User: The surface this minibinder covers is a largely helical patch of a bacterial helix-turn-helix transcriptional regulator, with leucines in one area and acidic side chains in another.

Target sequence: MLEQPIALRQLEGLLMTQLLLAQPSNYSDALTGGQPRVAPTAVERAVDLIEARAAEPLTVEEIAEAVGVGARALQEGFRRQLETTPTSYLREVRLDRVRAELTVQDPGATTVTDVAYRWGFVHLGRFALAYRRRFGESPSETLRR

Starting binder: MVEVYVKDGKPYIEASEDVDVTVTVIDANGNHVTIPLKDFQEVLKKYEFKYKRQHEFKKDGKRYLRIMLSGGLFVSIELN

Folding the sequences together gives this model.
Amino acid sequence: MLEQPIALRQLEGLLMTQLLLAQPSNYSDALTGGQPRVAPTAVERAVDLIEARAAEPLTVEEIAEAVGVGARALQEGFRRQLETTPTSYLREVRLDRVRAELTVQDPGATTVTDVAYRWGFVHLGRFALAYRRRFGESPSETLRR
Amino acid sequence: MVEVYVKDGKPYIEASEDVDVTVTVIDANGNHVTIPLKDFQEVLKKYEFKYKRQHEFKKDGKRYLRIMLSGGLFVSIELN
């Protein structure tokens, strides 16, 4: 792969600006005349919310409202930064949580159905297909391991 | 193969021997810059980033690792 010196300088400039704006400073605020404090982006906040509340019913509208943007802006942000949608991201997080739980549970202590429902899946056939697509095995195979 | 490990909250990204890997860095405004992993490793040494999480995803038949860092920064790496 060819080295891209211009691209590296562009990246370092972008990162320097972001890192400086992440440092709260009353004196810097006065000098700039604005609000230079960097908060987590709406996309970052939405990801944090989805991770924290993945087992709860969440709509794109609710997520967008909670992070202070319109639903269209949230969708665009997810597409640009994560190449996905908020709904698909939530589903992927839920699948990860199901797999984590199935991996540590004794087969007799739970069922795939109970774990899937606990993490918000209501259509078990669709869940099983999505799970296999993501992990290469069925939920039952994960539980038996 | 690309591996991420974390020590004291700081991320380290390593690739298998003799693999040329590029990294796409995506900021909060959707600007993106693609550089060699080797160069990005030096950036990670220089600046104070905290690791938050990572996920694999697939797009157009290719696999990617997405890493979320502090400050609203996202990093994508194509996997073999």

How do they fit together?

Advisor: Binder Val25, Val33, Ile35 and Phe40 gather around target Leu11, binder Phe74 sits against target Val43, Gln81 and Leu82, and binder Lys52 and Arg53 face target Glu44, Asp48 and Glu51. Every structure and binding outcome here is predicted from a modelled interface, not measured.

User: What does Leu73→Met in the binder do?

Advisor: Predicted affinity is about unchanged, so the starting design remains the running best. Methionine, also hydrophobic, takes over leucine's contact with target Leu15.

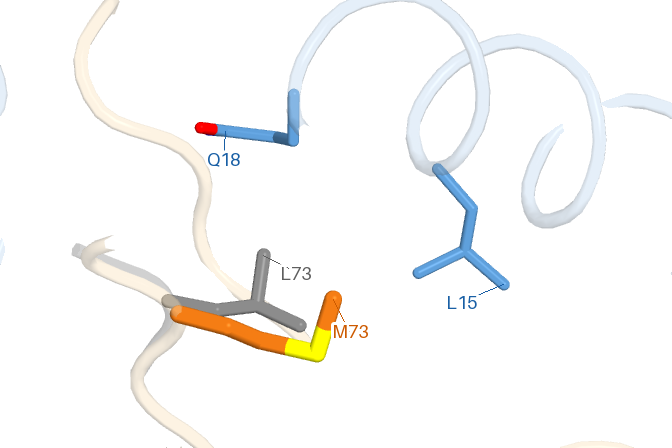
Leu73→Met beside target Leu15 and Gln18, with the old side chain gray, the new one orange and target residues blue. In every panel, a dashed line is a polar contact in that particular model; the text goes by what most predictions agree on, which may be fewer bonds.

User: And Lys46→His/Phe74→Ile?

Advisor: Computed binding goes down. Lys46 had a salt bridge to target Glu12, and Phe74 lay against target Val43, Gln81 and Leu82. The mutant cannot be placed reliably, and either substitution could be responsible.

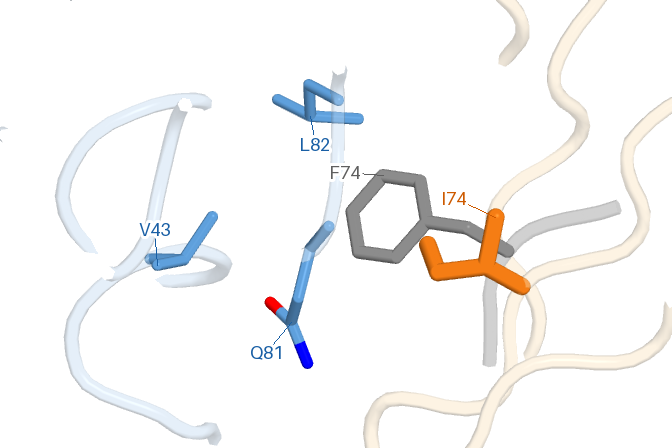
Phe74→Ile with target Val43, Gln81 and Leu82.

User: What about Gly30→Asp/Phe49→Ile?

Advisor: This pair is expected to reduce affinity. Gly30 grazed target Arg80, while Phe49 rested on target Leu15. No dependable binding arrangement emerges to show what replaces those contacts.

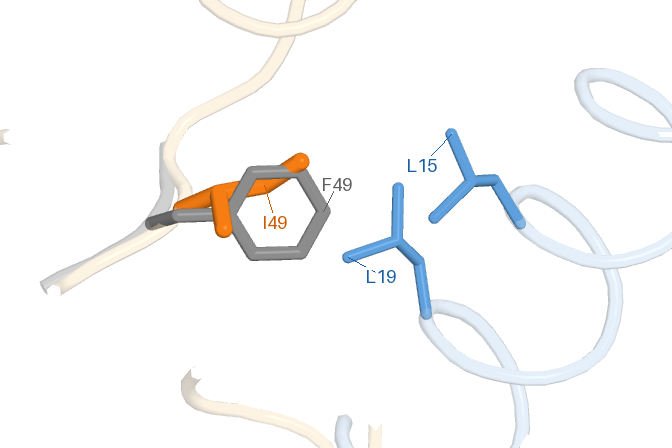
Phe49→Ile near target Leu15 and Leu19.

User: How does Asp39→Tyr/Lys59→Arg fare?

Advisor: Predicted affinity decreases. Helical Asp39 only brushed target Leu8, and Lys59 paired with target Glu83. Arginine keeps the positive charge, but the mutant's placement is uncertain and the cause unresolved.

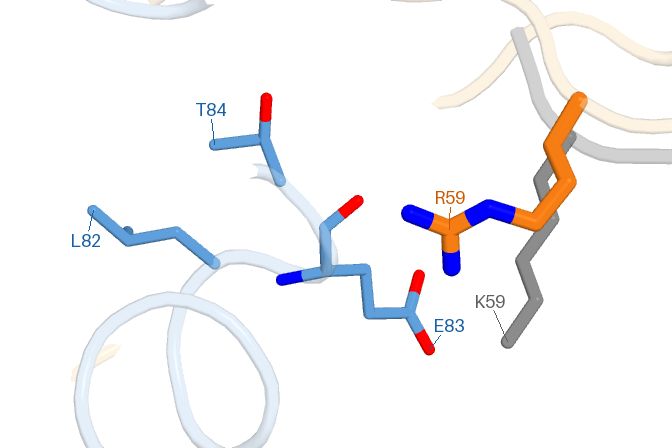
Lys59→Arg, overlaid on the earlier design's pose, with target Leu82, Glu83 and Thr84.

User: And Lys52→His/Ser70→His?

Advisor: The modelled interface deteriorates, leaving no trustworthy pose. Lys52 formed salt bridges with target Glu44 and Asp48, which a mostly neutral histidine would probably replace poorly. The loop substitution, near target Glu44, may also contribute.

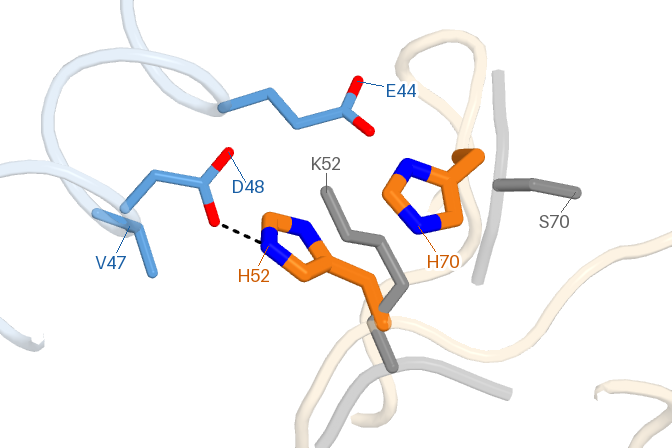
Lys52→His/Ser70→His with target Glu44, Val47 and Asp48.

User: What happens with Phe74→Leu?

Advisor: Computed binding goes down, and the binder's position becomes unclear. Leucine is still hydrophobic, so the site formed by target Val43, Gln81 and Leu82 seems to prefer phenylalanine's larger, flat ring.

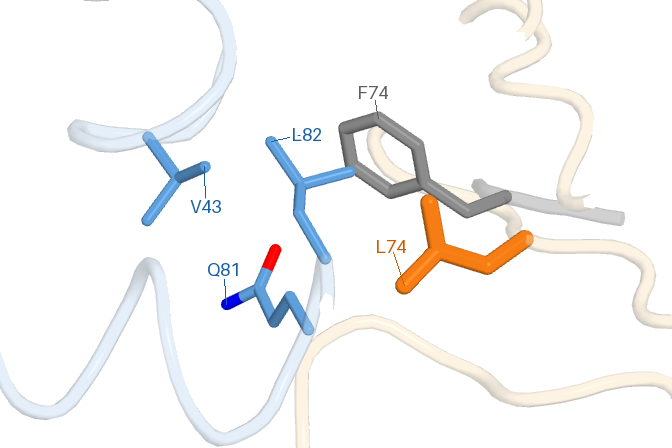
Phe74→Leu against target Val43, Gln81 and Leu82.

User: And Ala28→Gly?

Advisor: The substitution is expected to reduce affinity. Ala28 touched target Thr41 from a loop. Glycine might make that loop too flexible, though there is no reliable mutant complex to support this.

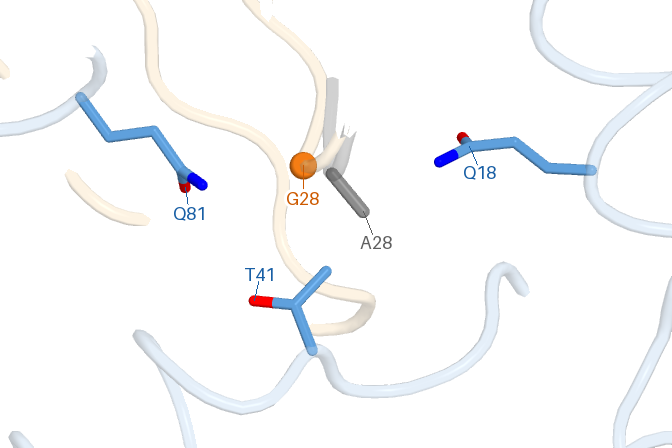
Ala28→Gly among target Gln18, Thr41 and Gln81.

User: What about Asp39→Asn/Arg53→Pro?

Advisor: Computed binding holds roughly level, and the pair is not kept. Asn39 stays peripheral. Pro53 still touches target Glu51 but loses arginine's salt bridges to target Asp48 and Glu51. Those may be dispensable, or offset by a new hydrogen bond from binder His55 to target Asp96.

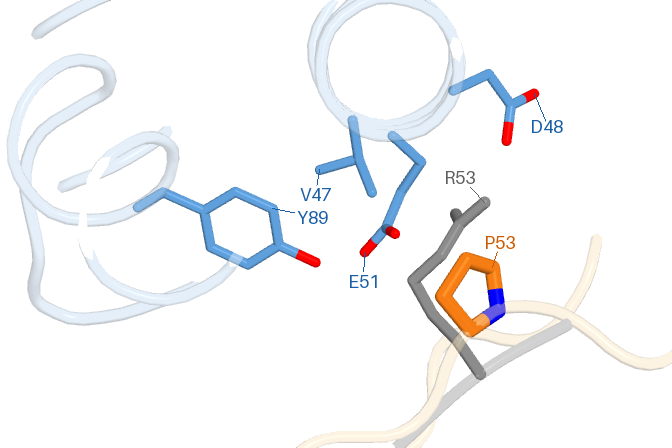
Arg53→Pro with target Val47, Asp48, Glu51 and Tyr89.

User: How does Leu73→Ser do?

Advisor: Predicted affinity decreases, with no convincing docked arrangement. Leucine and methionine both covered target Leu15, so small, polar serine probably offers too little hydrophobic surface.

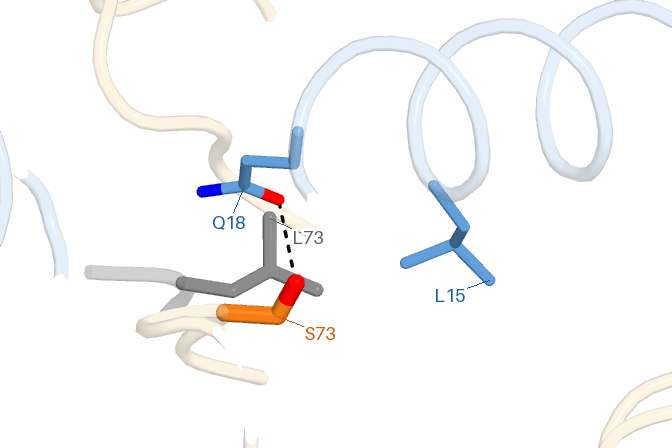
Leu73→Ser beside target Leu15 and Gln18.

User: And His55→Arg?

Advisor: Predicted affinity increases greatly, and this mutant becomes the running best. Histidine hydrogen-bonded to target Glu51 and Tyr89. From the same strand, arginine forms salt bridges with target Glu51 and Asp96 while lying against Tyr89 and Val93. Its length and charge plausibly let it join both acids, outweighing repulsion from nearby target Arg97 and Arg134.

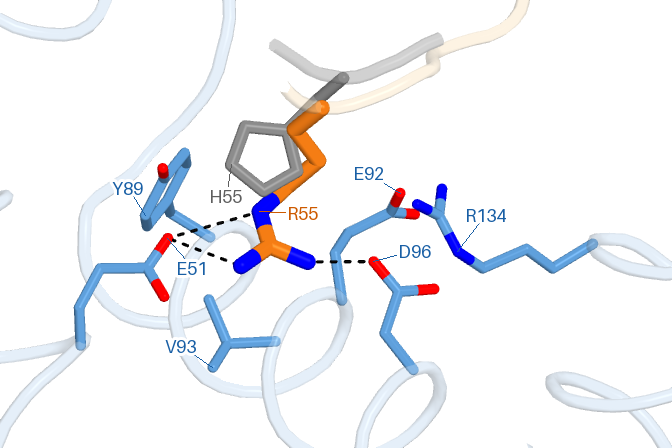
His55→Arg with target Glu51, Tyr89, Glu92, Val93, Asp96 and Arg134.

User: What does Ser70→Asp do?

Advisor: Computed binding stays close to the running best, so serine is retained. Either side chain only skims target Glu44, and binder Leu73 loses its contact with target Leu15 at no evident cost.

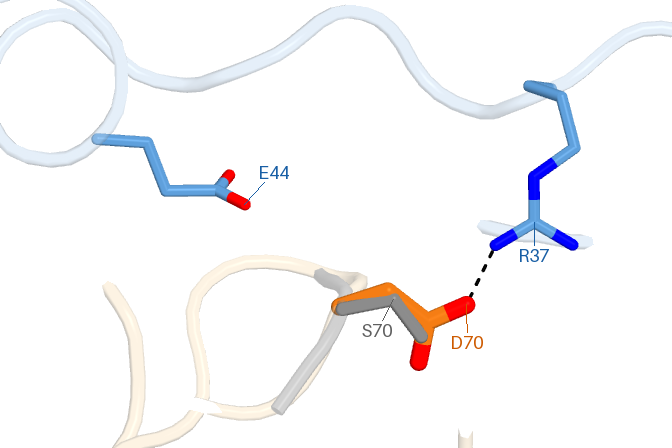
Ser70→Asp near target Arg37 and Glu44.

User: And Gly71→Ile?

Advisor: Predicted affinity hardly moves, and glycine stays. Isoleucine adds packing against target Gln18, Leu19 and Ala22 but gives up this loop position's backbone hydrogen bond to target Glu44. The effects may cancel.

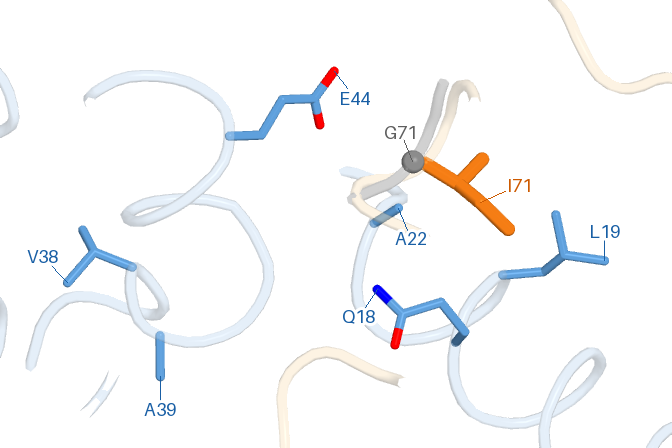
Gly71→Ile with target Gln18, Leu19, Ala22 and Glu44.

User: What about Arg53→Lys/Arg55→Tyr?

Advisor: The modelled interface deteriorates sharply. Lys53 pairs with target Glu51 instead of Asp48. Tyr55 leans on target Leu82 and Tyr89 but lacks the salt bridges to Glu51 and Asp96, and binder Arg66 lets go of target Leu82. Losing the bridges is a plausible cause, though neither substitution is isolated.

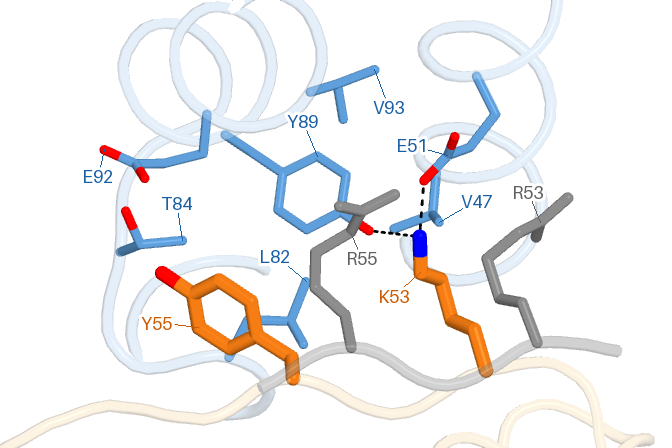
Arg53→Lys/Arg55→Tyr with target Val47, Glu51, Leu82, Tyr89 and Val93.

User: And Lys38→Arg/Asp39→Ser?

Advisor: Little change in affinity is expected, and neither is carried forward. Position 38 on the binder's helix makes no lasting contact either way, while Ser39 trades packing against target Gln4 for a hydrogen bond to it.

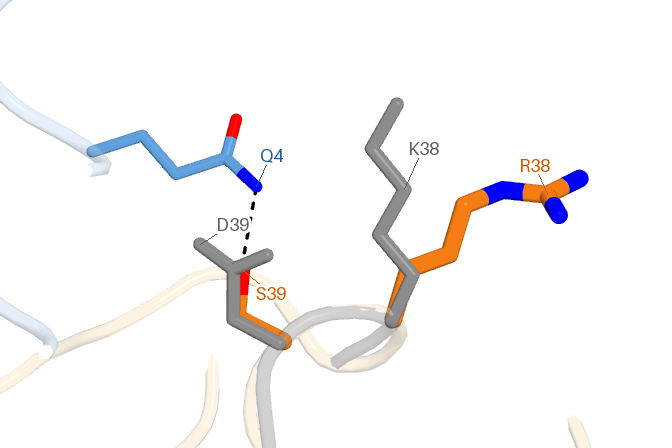
Lys38→Arg/Asp39→Ser with target Gln4.

User: How does Ala28→Asp/Arg55→His fare?

Advisor: Computed binding goes down steeply, and the complex cannot be modelled with confidence. In the running best, Ala28's backbone bonds to target Gln18, and Arg55 bridges target Glu51 and Asp96. Restoring histidine probably undoes the earlier gain, and aspartate may add a penalty.

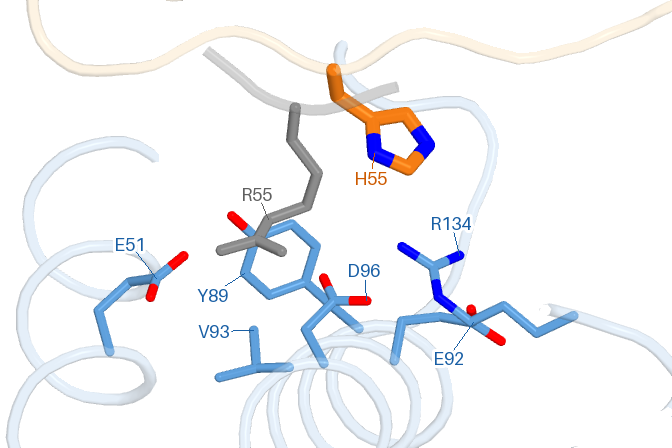
Arg55→His with target Glu51, Tyr89, Val93 and Asp96.

User: And Ala28→Glu/Phe74→His?

Advisor: Predicted affinity decreases markedly. Glu28 meets target Thr41, its backbone bonding to target Gln81 instead of Gln18. His74 bonds to the backbone of target Gln81 but no longer reaches target Val43, and binder Ile26 and Asp27 lose their backbone bonds to Gln81. A polar ring in a hydrophobic site, a shifted loop, or both could be responsible.

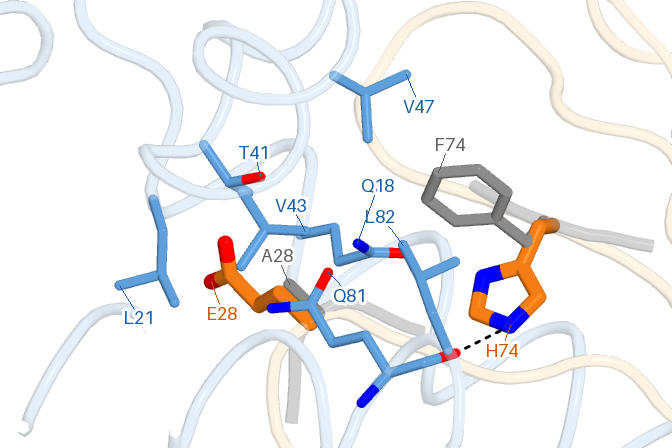
Ala28→Glu/Phe74→His with target Gln18, Thr41, Val43, Gln81 and Leu82.

User: What about Asp27→Asn/Ser70→Ala?

Advisor: The modelled interface improves, making this the running best. Asn27 keeps aspartate's contacts with target Gln18 and Gln81 and adds Leu14, while Ala70 still scarcely reaches target Glu44. Elsewhere, binder Tyr47 gains a hydrogen bond to target Glu12, and binder Leu73 meets target Gln18. A neutral amide may suit the leucine-rich surface better than a charge, but neither substitution can be credited alone.

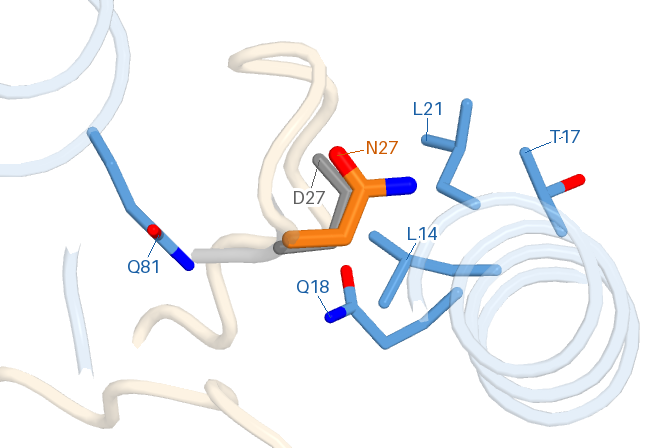
Asp27→Asn with target Leu14, Thr17, Gln18, Leu21 and Gln81.

User: And Arg55→Trp?

Advisor: Tryptophan is expected to reduce affinity, so arginine stays. The ring contacts target Val47 and Tyr89 but forms no salt bridges with Glu51 or Asp96, suggesting that bulk cannot replace charge here.

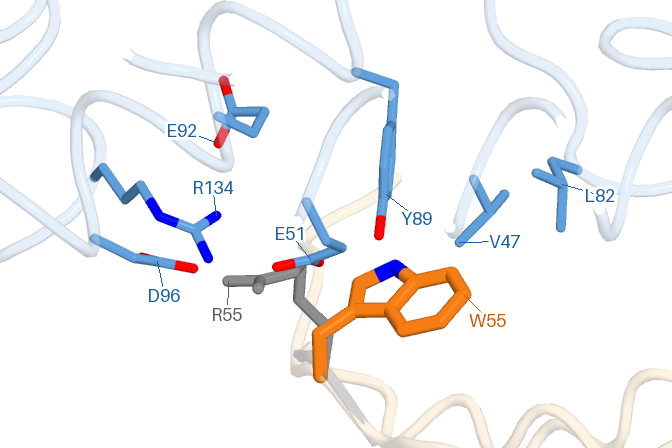
Arg55→Trp with target Val47, Glu51, Tyr89 and Asp96.

User: Which design is best overall?

Advisor: The one carrying Asp27→Asn/His55→Arg/Ser70→Ala. Its predicted affinity is far above the starting design's, and its interface is modelled with confidence.

Final binder: MVEVYVKDGKPYIEASEDVDVTVTVINANGNHVTIPLKDFQEVLKKYEFKYKRQREFKKDGKRYLRIMLAGGLFVSIELN

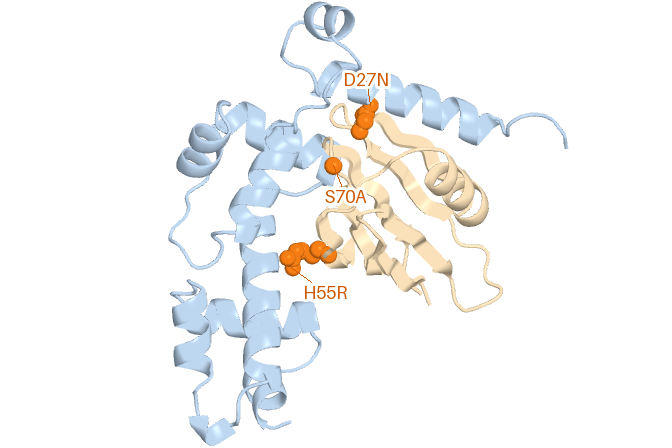
The final complex, with the target pale blue, the binder pale orange and the side chains of Asp27→Asn/His55→Arg/Ser70→Ala as orange spheres.

User: What does this target want from a binder?

Advisor: The predictions most clearly favor arginine at binder position 55, long and positive enough to span target Glu51 and Asp96. They also favor phenylalanine at 74 against target Val43, Gln81 and Leu82, and leucine or methionine at 73 beside target Leu15. Asn27 and Ala70 are favored as a pair. The best design retains the hydrophobic cluster around target Leu11 and salt bridges from binder Lys46, Lys52 and Lys59, though no mutant tests these individually.

The predictions argue against histidine or tryptophan at binder position 55, leucine at 74, serine at 73 and glycine in place of Ala28. Extra packing at 71 and polar swaps at 38 and 39 bring no computed gain.